# Mutating a nanobody against a UrcA family protein

The target is a UrcA family protein from Roseobacteraceae, possibly a single domain of it: MVAASLAGSALAQTTALDCVPPPVPTADLPGDVLEEYRDELGLEFSSYFTEAQRYLQCLQLAEETARQDIDAALEAYARLQALHPDKKPIQ

The starting nanobody, numbered sequentially rather than by an antibody scheme: EVQLLESGGGLVQPGGSLRLSCAASGRSLSYYNAAWFRQAPGKERELVSEINTDGSTNYADSVKGRFTISRDNSKNTLYLQMNSLKPEDTAVYYCNAAFKGITFTIHYWGQGTLVTVSS

Backbone model:
């Protein structure tokens, strides 16, 4: 969620990576309309595929960042569990 | 392509009414955002009113409450009902159809119809 006044400014690394999917073009129009605007609509699809590739790359980076955060949280949890060494760790 | 032909302009006294028509041919107007623009001599062309493909409408502040845009898809015709006309409404009125994609818009224009509001 971008710029809601309810969101605090405190950041985990993942909040800077909001990925926004591009609008998906459609060709749900009569054939004569499609033919008249074929070139413009075709460029619109081409642009969508470029933006979709950027969106997928954003998701990949967001996943990588989330995995790093999970790893850090697992390490911190292990330290917390070490304060009570006679308890079994949670799986 | 869509072709647009305006009619209904003329000379009218202040306080009077006119109904402009814009007959579309070549394509159904239902696939287009349709609009009326006007241009007074020596001034920039300005949007008067529009009706979108979903039926929603917008009006310039100067005409709100006096003008009503409508579309009759069965007659493939756009209308502008102009009431309480004022001398400042004097202009050439143009019909516009806009095909809107996500990243592009293509406009089609009529030749215009003159409205003169004068005593």
């Amino acid at each position: 969620m971008v710029a809601a006044s309810l969101a605090g400014s405190a950041l985990a690394q993942t909040t800077a990576l909001d990925c926004v999917p591009p609008p998906v073009p459609t060709a749900d129009l009569p054939g004569d309309v499609l033919e008249e605007y074929r070139d413009e609509l075709g460029l619109e699809f081409s642009s969508y595929f470029t933006e979709a590739q950027r969106y997928l790359q954003c998701l990949q980076l967001a996943e990588e960042t989330a995995r790093q955060d999970i790893d850090a949280a697992l390490e911190a949890y292990a330290r917390l569990q070490a304060l009570h060494p006679d308890k079994k760790p949670i799986q | 392509e869509v072709q647009l032909l305006e009619s209904g302009g003329g000379l009218v006294q202040p306080g009077g009414s006119l109904r402009l028509s814009c007959a579309a041919s070549g394509r159904s107007l239902s696939y287009y955002n349709a609009a009326w623009f006007r241009q007074a001599p020596g001034k920039e062309r300005e949007l008067v009113s529009e009706i979108n493909t979903d039926g929603s409408t917008n009006y310039a502040d100067s005409v709100k409450g006096r003008f009503t845009i409508s579309r009759d898809n069965s007659k493939n015709t756009l209308y502008l009902q102009m009431n309480s006309l004022k001398p400042e409404d004097t202009a050439v009125y143009y019909c516009n159809a806009a095909f809107k994609g996500i990243t592009f818009t293509i406009h089609y224009w009529g030749q215009g119809t003159l409205v003169t509001v004068s005593s």

All structures and binding effects described here are computed predictions, not laboratory measurements.

Design 1. Mutating isoleucine 106 to glycine, in the nanobody's CDR3 loop, is predicted to weaken binding greatly. The isoleucine rests against the target's helical residues Tyr37 and Glu40, and without it no reliable pose emerges. Glycine probably leaves a gap there and loosens the loop.

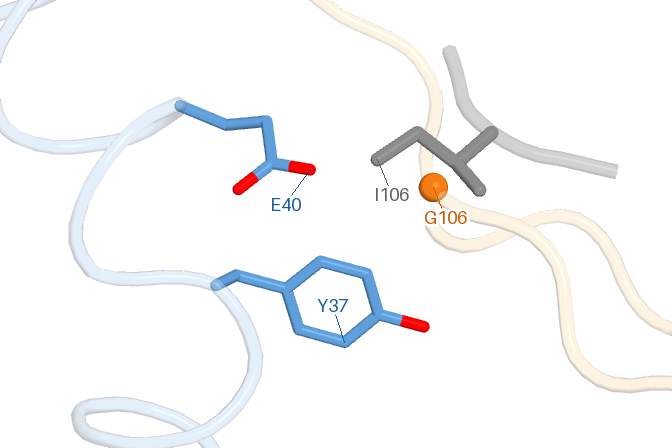
Isoleucine 106 to glycine near target Tyr37 and Glu40, with the old side chain gray, the new residue orange and the target's residues blue. Here and below, any dashes link polar atoms that lie close in one sampled model; some don't hold up in repeat predictions, and the text doesn't count them.

Design 2. Changing tyrosine 31 to leucine in CDR1 gives a much poorer predicted binder than the starting design. The tyrosine covers target Leu29, Pro30 and Val33, while the variant cannot be placed with confidence. Leucine is also nonpolar, so its shape may be the difficulty.

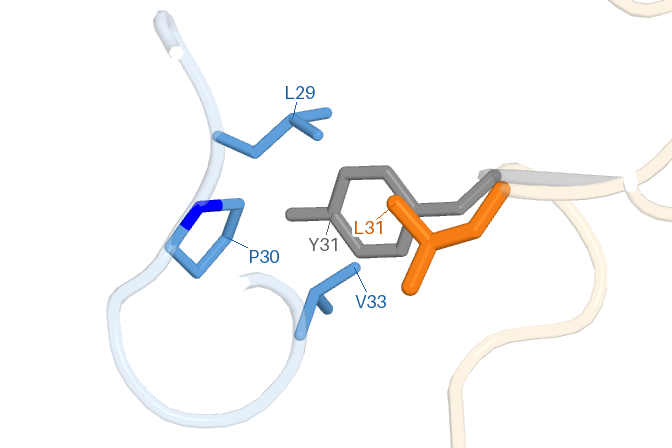
Tyrosine 31 to leucine, overlaid on the earlier pose, with target Leu29, Pro30 and Val33.

Design 3. The CDR3 mutation of phenylalanine 99 to isoleucine is inferior by the score, and the starting design remains the best so far. The phenyl ring lies against target Val33 and Tyr37, whereas isoleucine yields no dependable pose. A shorter, branched side chain may not span that surface as a flat ring does.

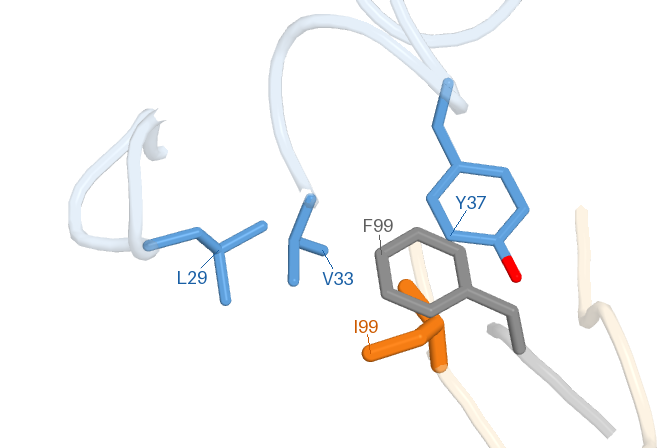
Phenylalanine 99 to isoleucine, with target Leu29, Val33 and Tyr37.

Design 4. Mutating tyrosine 108 to histidine in CDR3 is predicted to strengthen binding. The tyrosine hydrogen-bonds to target Glu36 and Tyr37 and presses against the latter; histidine retains only the bond to Tyr37. Elsewhere, nanobody Phe99 reaches target Leu29, and nanobody Glu1 loses its backbone hydrogen bond to the similarly charged Glu36. The smaller ring may let the nanobody settle differently, though the contacts do not clearly explain the gain. His108 is carried forward.

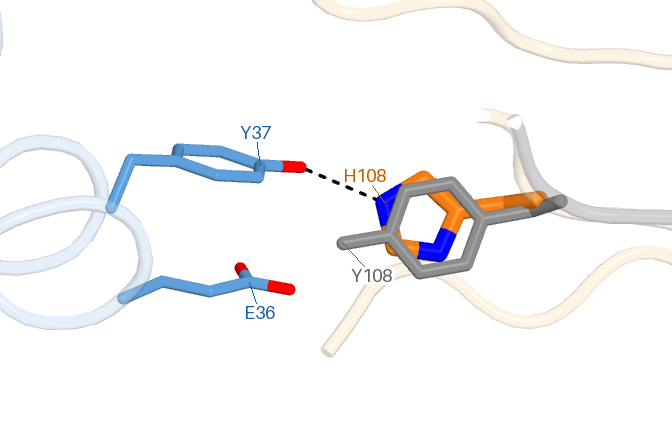
Tyrosine 108 to histidine, with target Glu36 and Tyr37.

Design 5. Two CDR3 mutations, phenylalanine 99 to proline and threonine 103 to histidine, together make a far poorer predicted binder than design 4. Phe99 had been touching target Leu29, Val33 and Tyr37, and Thr103 had been hydrogen-bonding to target Glu44 through both backbone and side chain. No trustworthy pose remains. Losing the ring is a plausible cause, but the two effects cannot be separated.

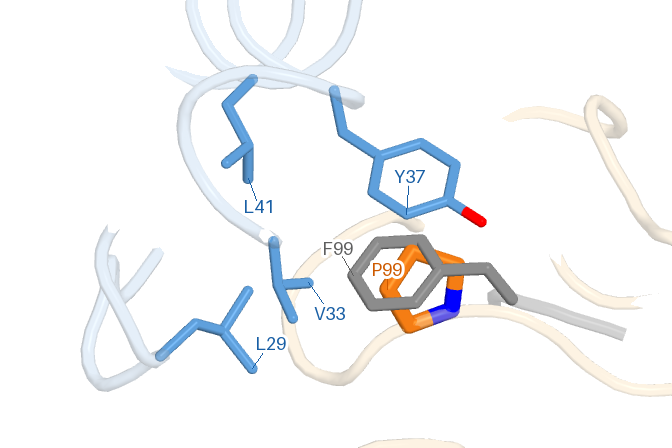
Phenylalanine 99 to proline, with target Leu29, Val33, Tyr37 and Leu41.

Design 6. Changing threonine 103 to arginine leaves predicted binding about the same. The backbone hydrogen bond to target Glu44 survives, while the side chain trades its bond to Glu44 for contact with target Ser47. The new positive charge forms no salt bridge in this model, which may be why it adds nothing. Design 4 is retained.

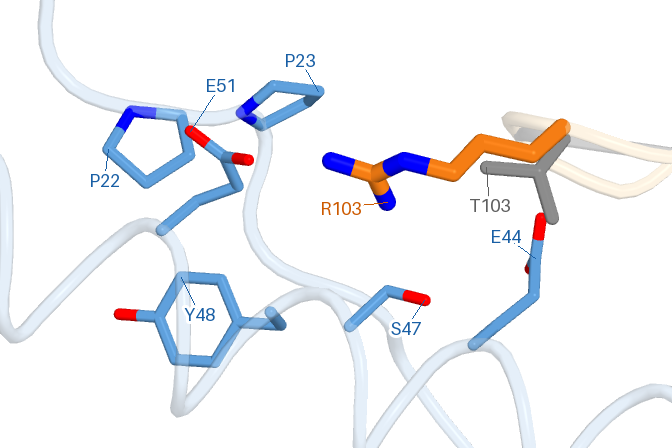
Threonine 103 to arginine, with target residues including Glu44, Ser47 and Glu51.

Design 7. With isoleucine 102 to aspartate in CDR3, binding is predicted to weaken. Isoleucine nestles against target Pro23 and Pro25, both in a loop, and against Glu44. Aspartate keeps the backbone hydrogen bond to Glu44 but gives up that packing and puts a negative charge beside the glutamate. Lost nonpolar contact and repulsion probably both contribute.

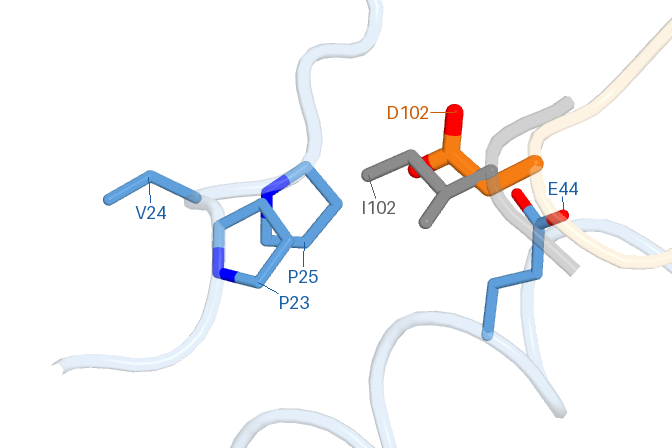
Isoleucine 102 to aspartate, with target Pro23, Val24, Pro25 and Glu44.

Design 8. Mutating phenylalanine 104 to valine in CDR3 produces a poorer predicted binder. The ring sits on target Glu40, Leu41 and Glu44, and with valine the pose becomes uncertain. Glutamates have nonpolar stems that a ring can lie across, and valine is probably too short to cover them and the leucine.

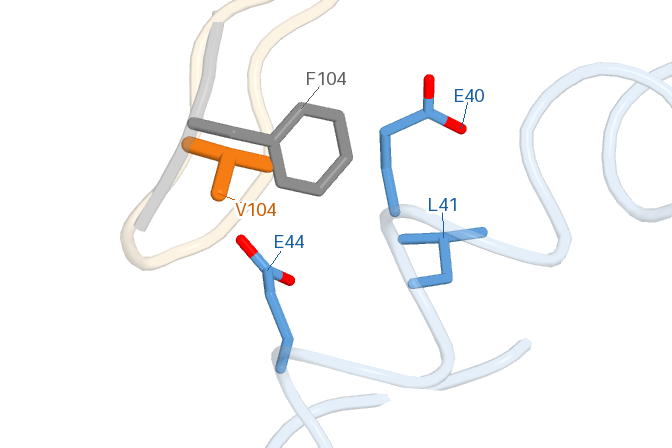
Phenylalanine 104 to valine, with target Glu40, Leu41 and Glu44.

Design 9. Combining phenylalanine 99 to tyrosine with phenylalanine 104 to glycine is far inferior by the score. Both original rings meet the target's helical surface, Phe99 at Val33 and Tyr37 and Phe104 at Glu40, Leu41 and Glu44. The variant has no convincing pose. Design 8 suggests that shrinking residue 104 is costly, but either mutation could contribute here.

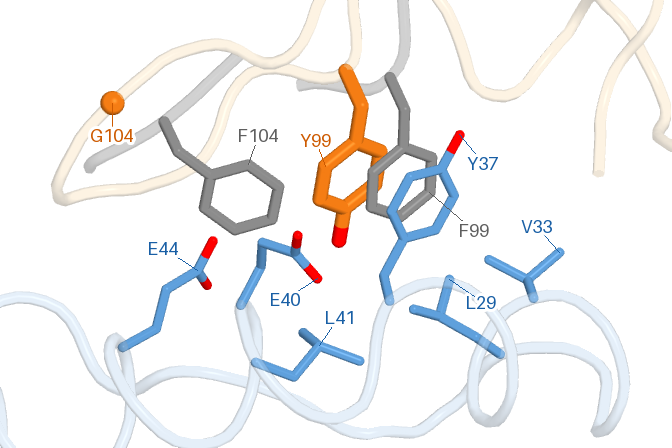
Phenylalanine 99 to tyrosine and phenylalanine 104 to glycine, with target Leu29, Val33, Tyr37, Glu40, Leu41 and Glu44.

Design 10. Changing glycine 101 to arginine in CDR3 gives a better predicted binder than design 4. Glycine only grazes target Glu44. Arginine forms a salt bridge with it, lies along Leu41 and Glu44, and hydrogen-bonds to the backbone of target Thr26. Nearby, nanobody Thr103 takes over from Ile102 in packing against Glu44. Arginine's long stem and charged tip appear well suited to linking the target's acidic helix with its loop. This becomes the best design so far.

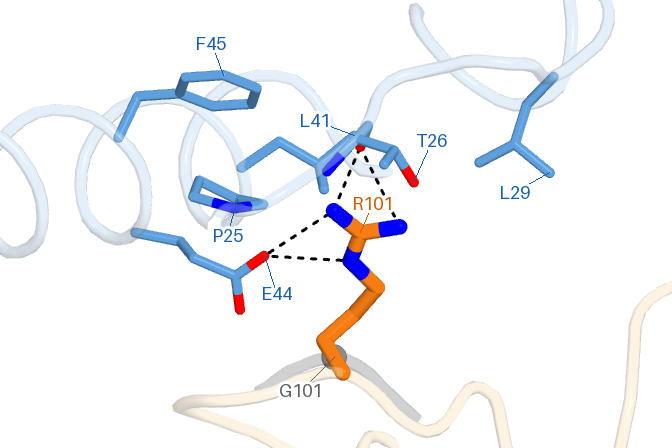
Glycine 101 to arginine, with target residues including Thr26, Leu41 and Glu44.

Design 11. Mutating arginine 101 to phenylalanine is predicted to weaken binding sharply, and the model finds no secure pose. A phenyl ring can supply neither the salt bridge to target Glu44 nor the hydrogen bond to the Thr26 backbone, which suggests that bulk alone is not enough here.

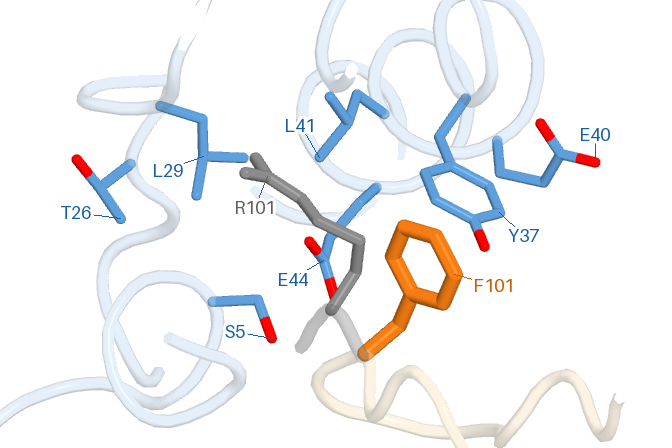
Arginine 101 to phenylalanine, with target residues including Thr26, Leu41 and Glu44.

Design 12. On its own, phenylalanine 99 to tyrosine is inferior to design 10 by the score. The ring still meets target Val33 and Tyr37 but loses Leu29, and the added hydroxyl gains no hydrogen bond to the target. Together with design 3, this suggests that the site prefers a ring without a polar tip.

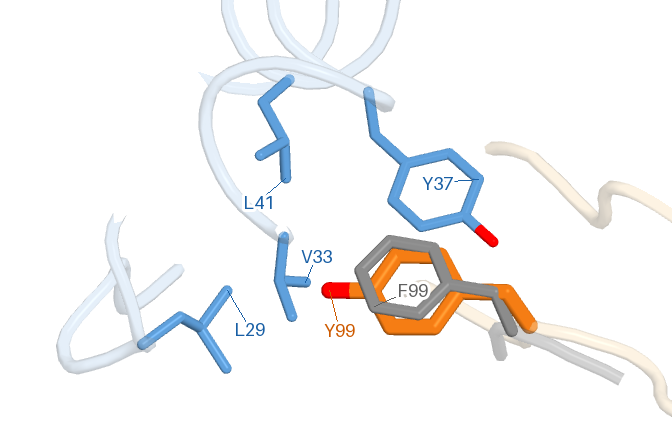
Phenylalanine 99 to tyrosine, with target Leu29, Val33, Tyr37 and Leu41.

Design 13. Pairing tyrosine 31 to isoleucine with threonine 103 to arginine is predicted to strengthen binding. Ile31 keeps the tyrosine's contact with target Val33 but loses Pro30. Arg103 gives up the threonine's side-chain bond to target Glu44 while keeping the backbone bond and the packing there. It also lies against Tyr48, hydrogen-bonds to the Pro23 backbone and forms a salt bridge with Glu51. Meanwhile, nanobody Phe99 gains target Leu41, and Ile102 leaves Pro25. The arginine's new contacts are a tempting explanation, but it was neutral in design 6, and neither mutation is isolated in this background. Both are carried forward in the best design so far.

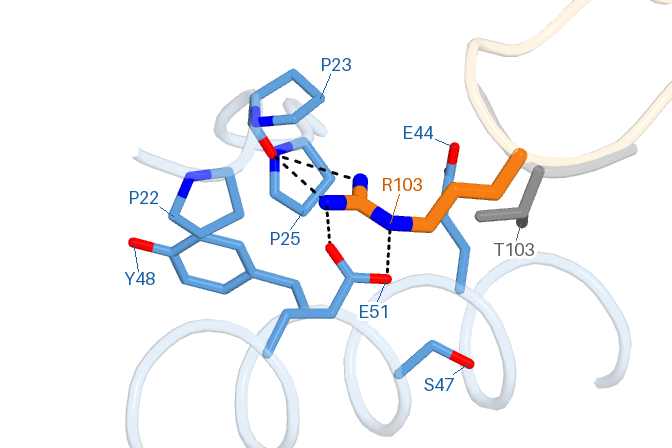
Threonine 103 to arginine, with target residues including Pro23, Glu44, Tyr48 and Glu51.

Design 14. Changing phenylalanine 104 to tyrosine yields a much poorer predicted binder. Tyrosine hydrogen-bonds to the backbone of target Glu40 and Leu41 and still rests on Glu40 and Glu44, but no longer packs against Leu41. Nanobody Tyr32 gains packing on target Tyr37, yet Ile102 and Arg103 both lose their backbone bonds to Glu44. Accommodating the hydroxyl seems to displace CDR3, showing how new hydrogen bonds can come at a net cost.

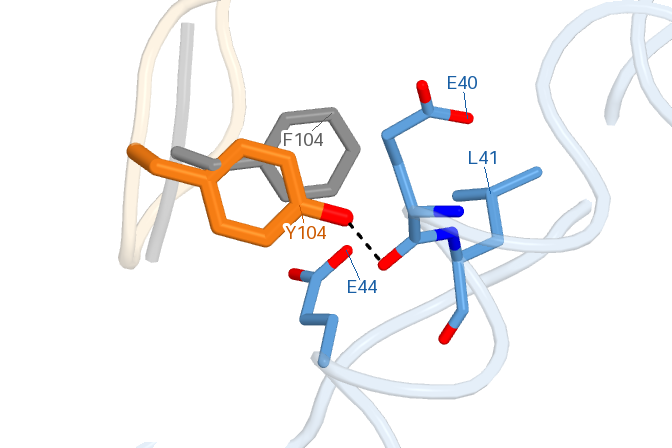
Phenylalanine 104 to tyrosine, with target Glu40, Leu41 and Glu44.

Design 15. Reverting arginine 101 to glycine is far inferior to design 13 by the score. The salt bridge to target Glu44, the bond to Thr26 and the contact with Leu41 all disappear. Nanobody Ile102 regains target Pro25 and Glu44, and Glu1 touches Glu36, but Phe99 loses Leu41 and Arg103 loses its Pro23 bond and its packing on Glu44. Arg101 therefore appears to help position its neighbors too.

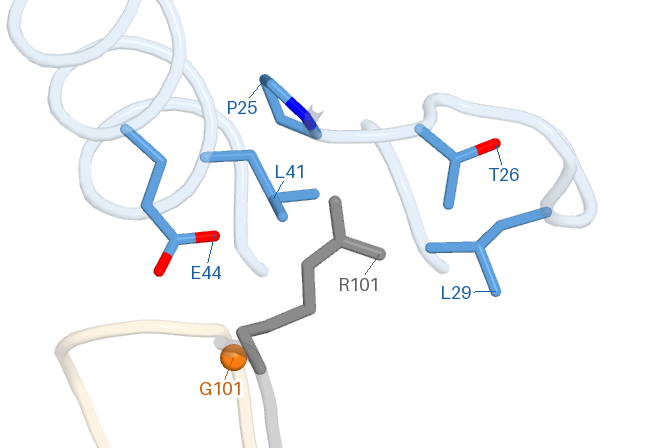
Arginine 101 to glycine, with target residues including Thr26, Leu41 and Glu44.

Design 16. Mutating isoleucine 102 to proline makes little difference to predicted binding. Proline keeps the contact with target Pro23 but, lacking an amide hydrogen, drops the backbone bond to Glu44. Nanobody Arg103 exchanges its own backbone bond to Glu44 for a salt bridge and leans on Pro23, which may compensate. Unlike aspartate, proline keeps this position nonpolar. Design 13 stays the best so far.

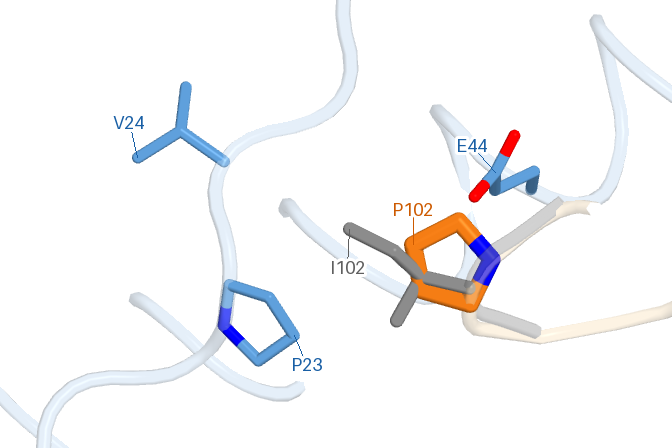
Isoleucine 102 to proline, with target Pro23, Val24 and Glu44.

Design 17. The CDR1 mutation of tyrosine 32 to methionine is predicted to weaken binding. The tyrosine hydrogen-bonds to target Tyr37, which methionine only brushes. Losing that bond is the likely cost, since methionine has no hydroxyl to offer.

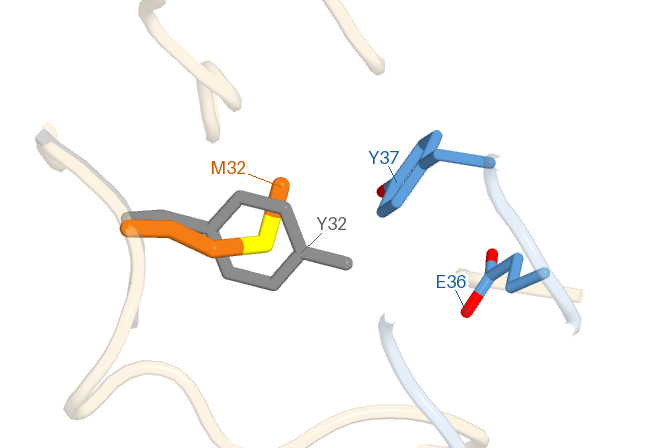
Tyrosine 32 to methionine, with target Glu36 and Tyr37.

Design 18. With arginine 101 to aspartate, predicted binding is much weaker. Aspartate still touches target Glu44, but replaces the salt bridge with neighboring negative charges and loses Thr26 and Leu41. Nanobody Arg103 shifts from target Pro23 and Tyr48 to Ser47 and a salt bridge with Glu44, while Ile102 regains Pro25 and Phe99 loses Leu41. As with glycine and phenylalanine, the result suggests that this site needs both reach and positive charge.

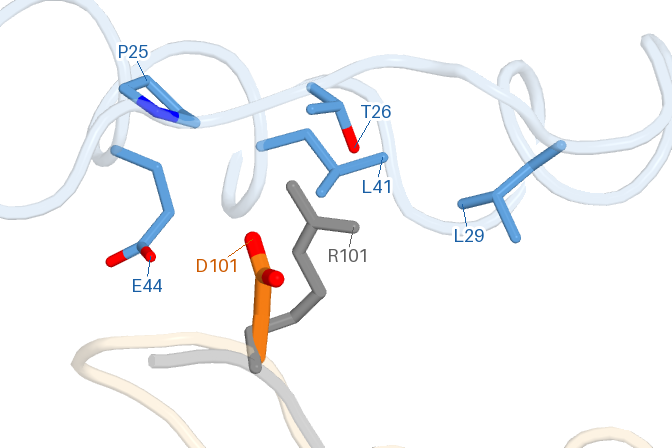
Arginine 101 to aspartate, with target residues including Thr26, Leu41 and Glu44.

Design 13 is the best overall, carrying tyrosine 31 to isoleucine, glycine 101 to arginine, threonine 103 to arginine and tyrosine 108 to histidine. It is a far better predicted binder than the starting design, although its modelled interface is only moderately confident.

Its sequence is: EVQLLESGGGLVQPGGSLRLSCAASGRSLSIYNAAWFRQAPGKERELVSEINTDGSTNYADSVKGRFTISRDNSKNTLYLQMNSLKPEDTAVYYCNAAFKRIRFTIHHWGQGTLVTVSS

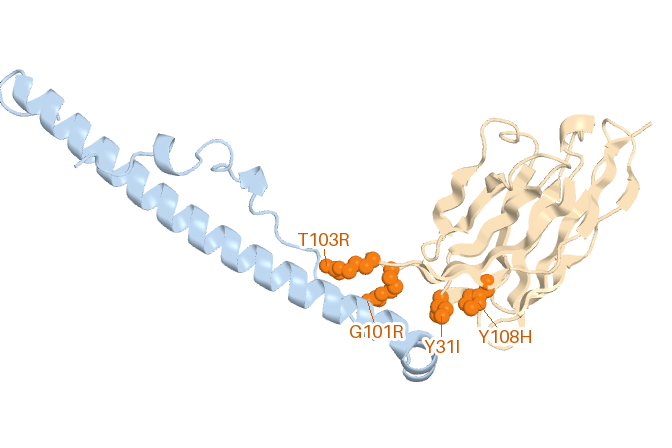
The whole final complex, with the target pale blue, the nanobody pale orange and the side chains that differ from the start as orange spheres.

Against this target, the predictions favor a CDR3 that covers the nonpolar parts of an acidic helical surface and brings positive charge to its glutamates. Nanobody Phe99 covers target Leu29, Val33, Tyr37 and Leu41, Phe104 covers Glu40, Leu41 and Glu44, and Ile106 rests on Tyr37 and Glu40. Arg101 is the best-supported charged position, joining target Glu44 to the Thr26 backbone. Arg103 reaches Glu51, though its benefit appears only in combination. Position 102 accepts nonpolar isoleucine or proline against target Pro23.

Around target Tyr37, the predictions favor hydrogen bonding from nanobody Tyr32 and His108. Ile31 against target Val33 is acceptable in the final combination, and the unmutated Arg27 forms salt bridges with target Asp32 and Glu36.

The predictions disfavor shrinking the side chains at nanobody positions 99, 101, 104 and 106, adding a hydroxyl to either phenylalanine, and placing aspartate at 101 or 102 beside target Glu44. Leucine at 31, methionine at 32 and phenylalanine at 101 also fare poorly in the models.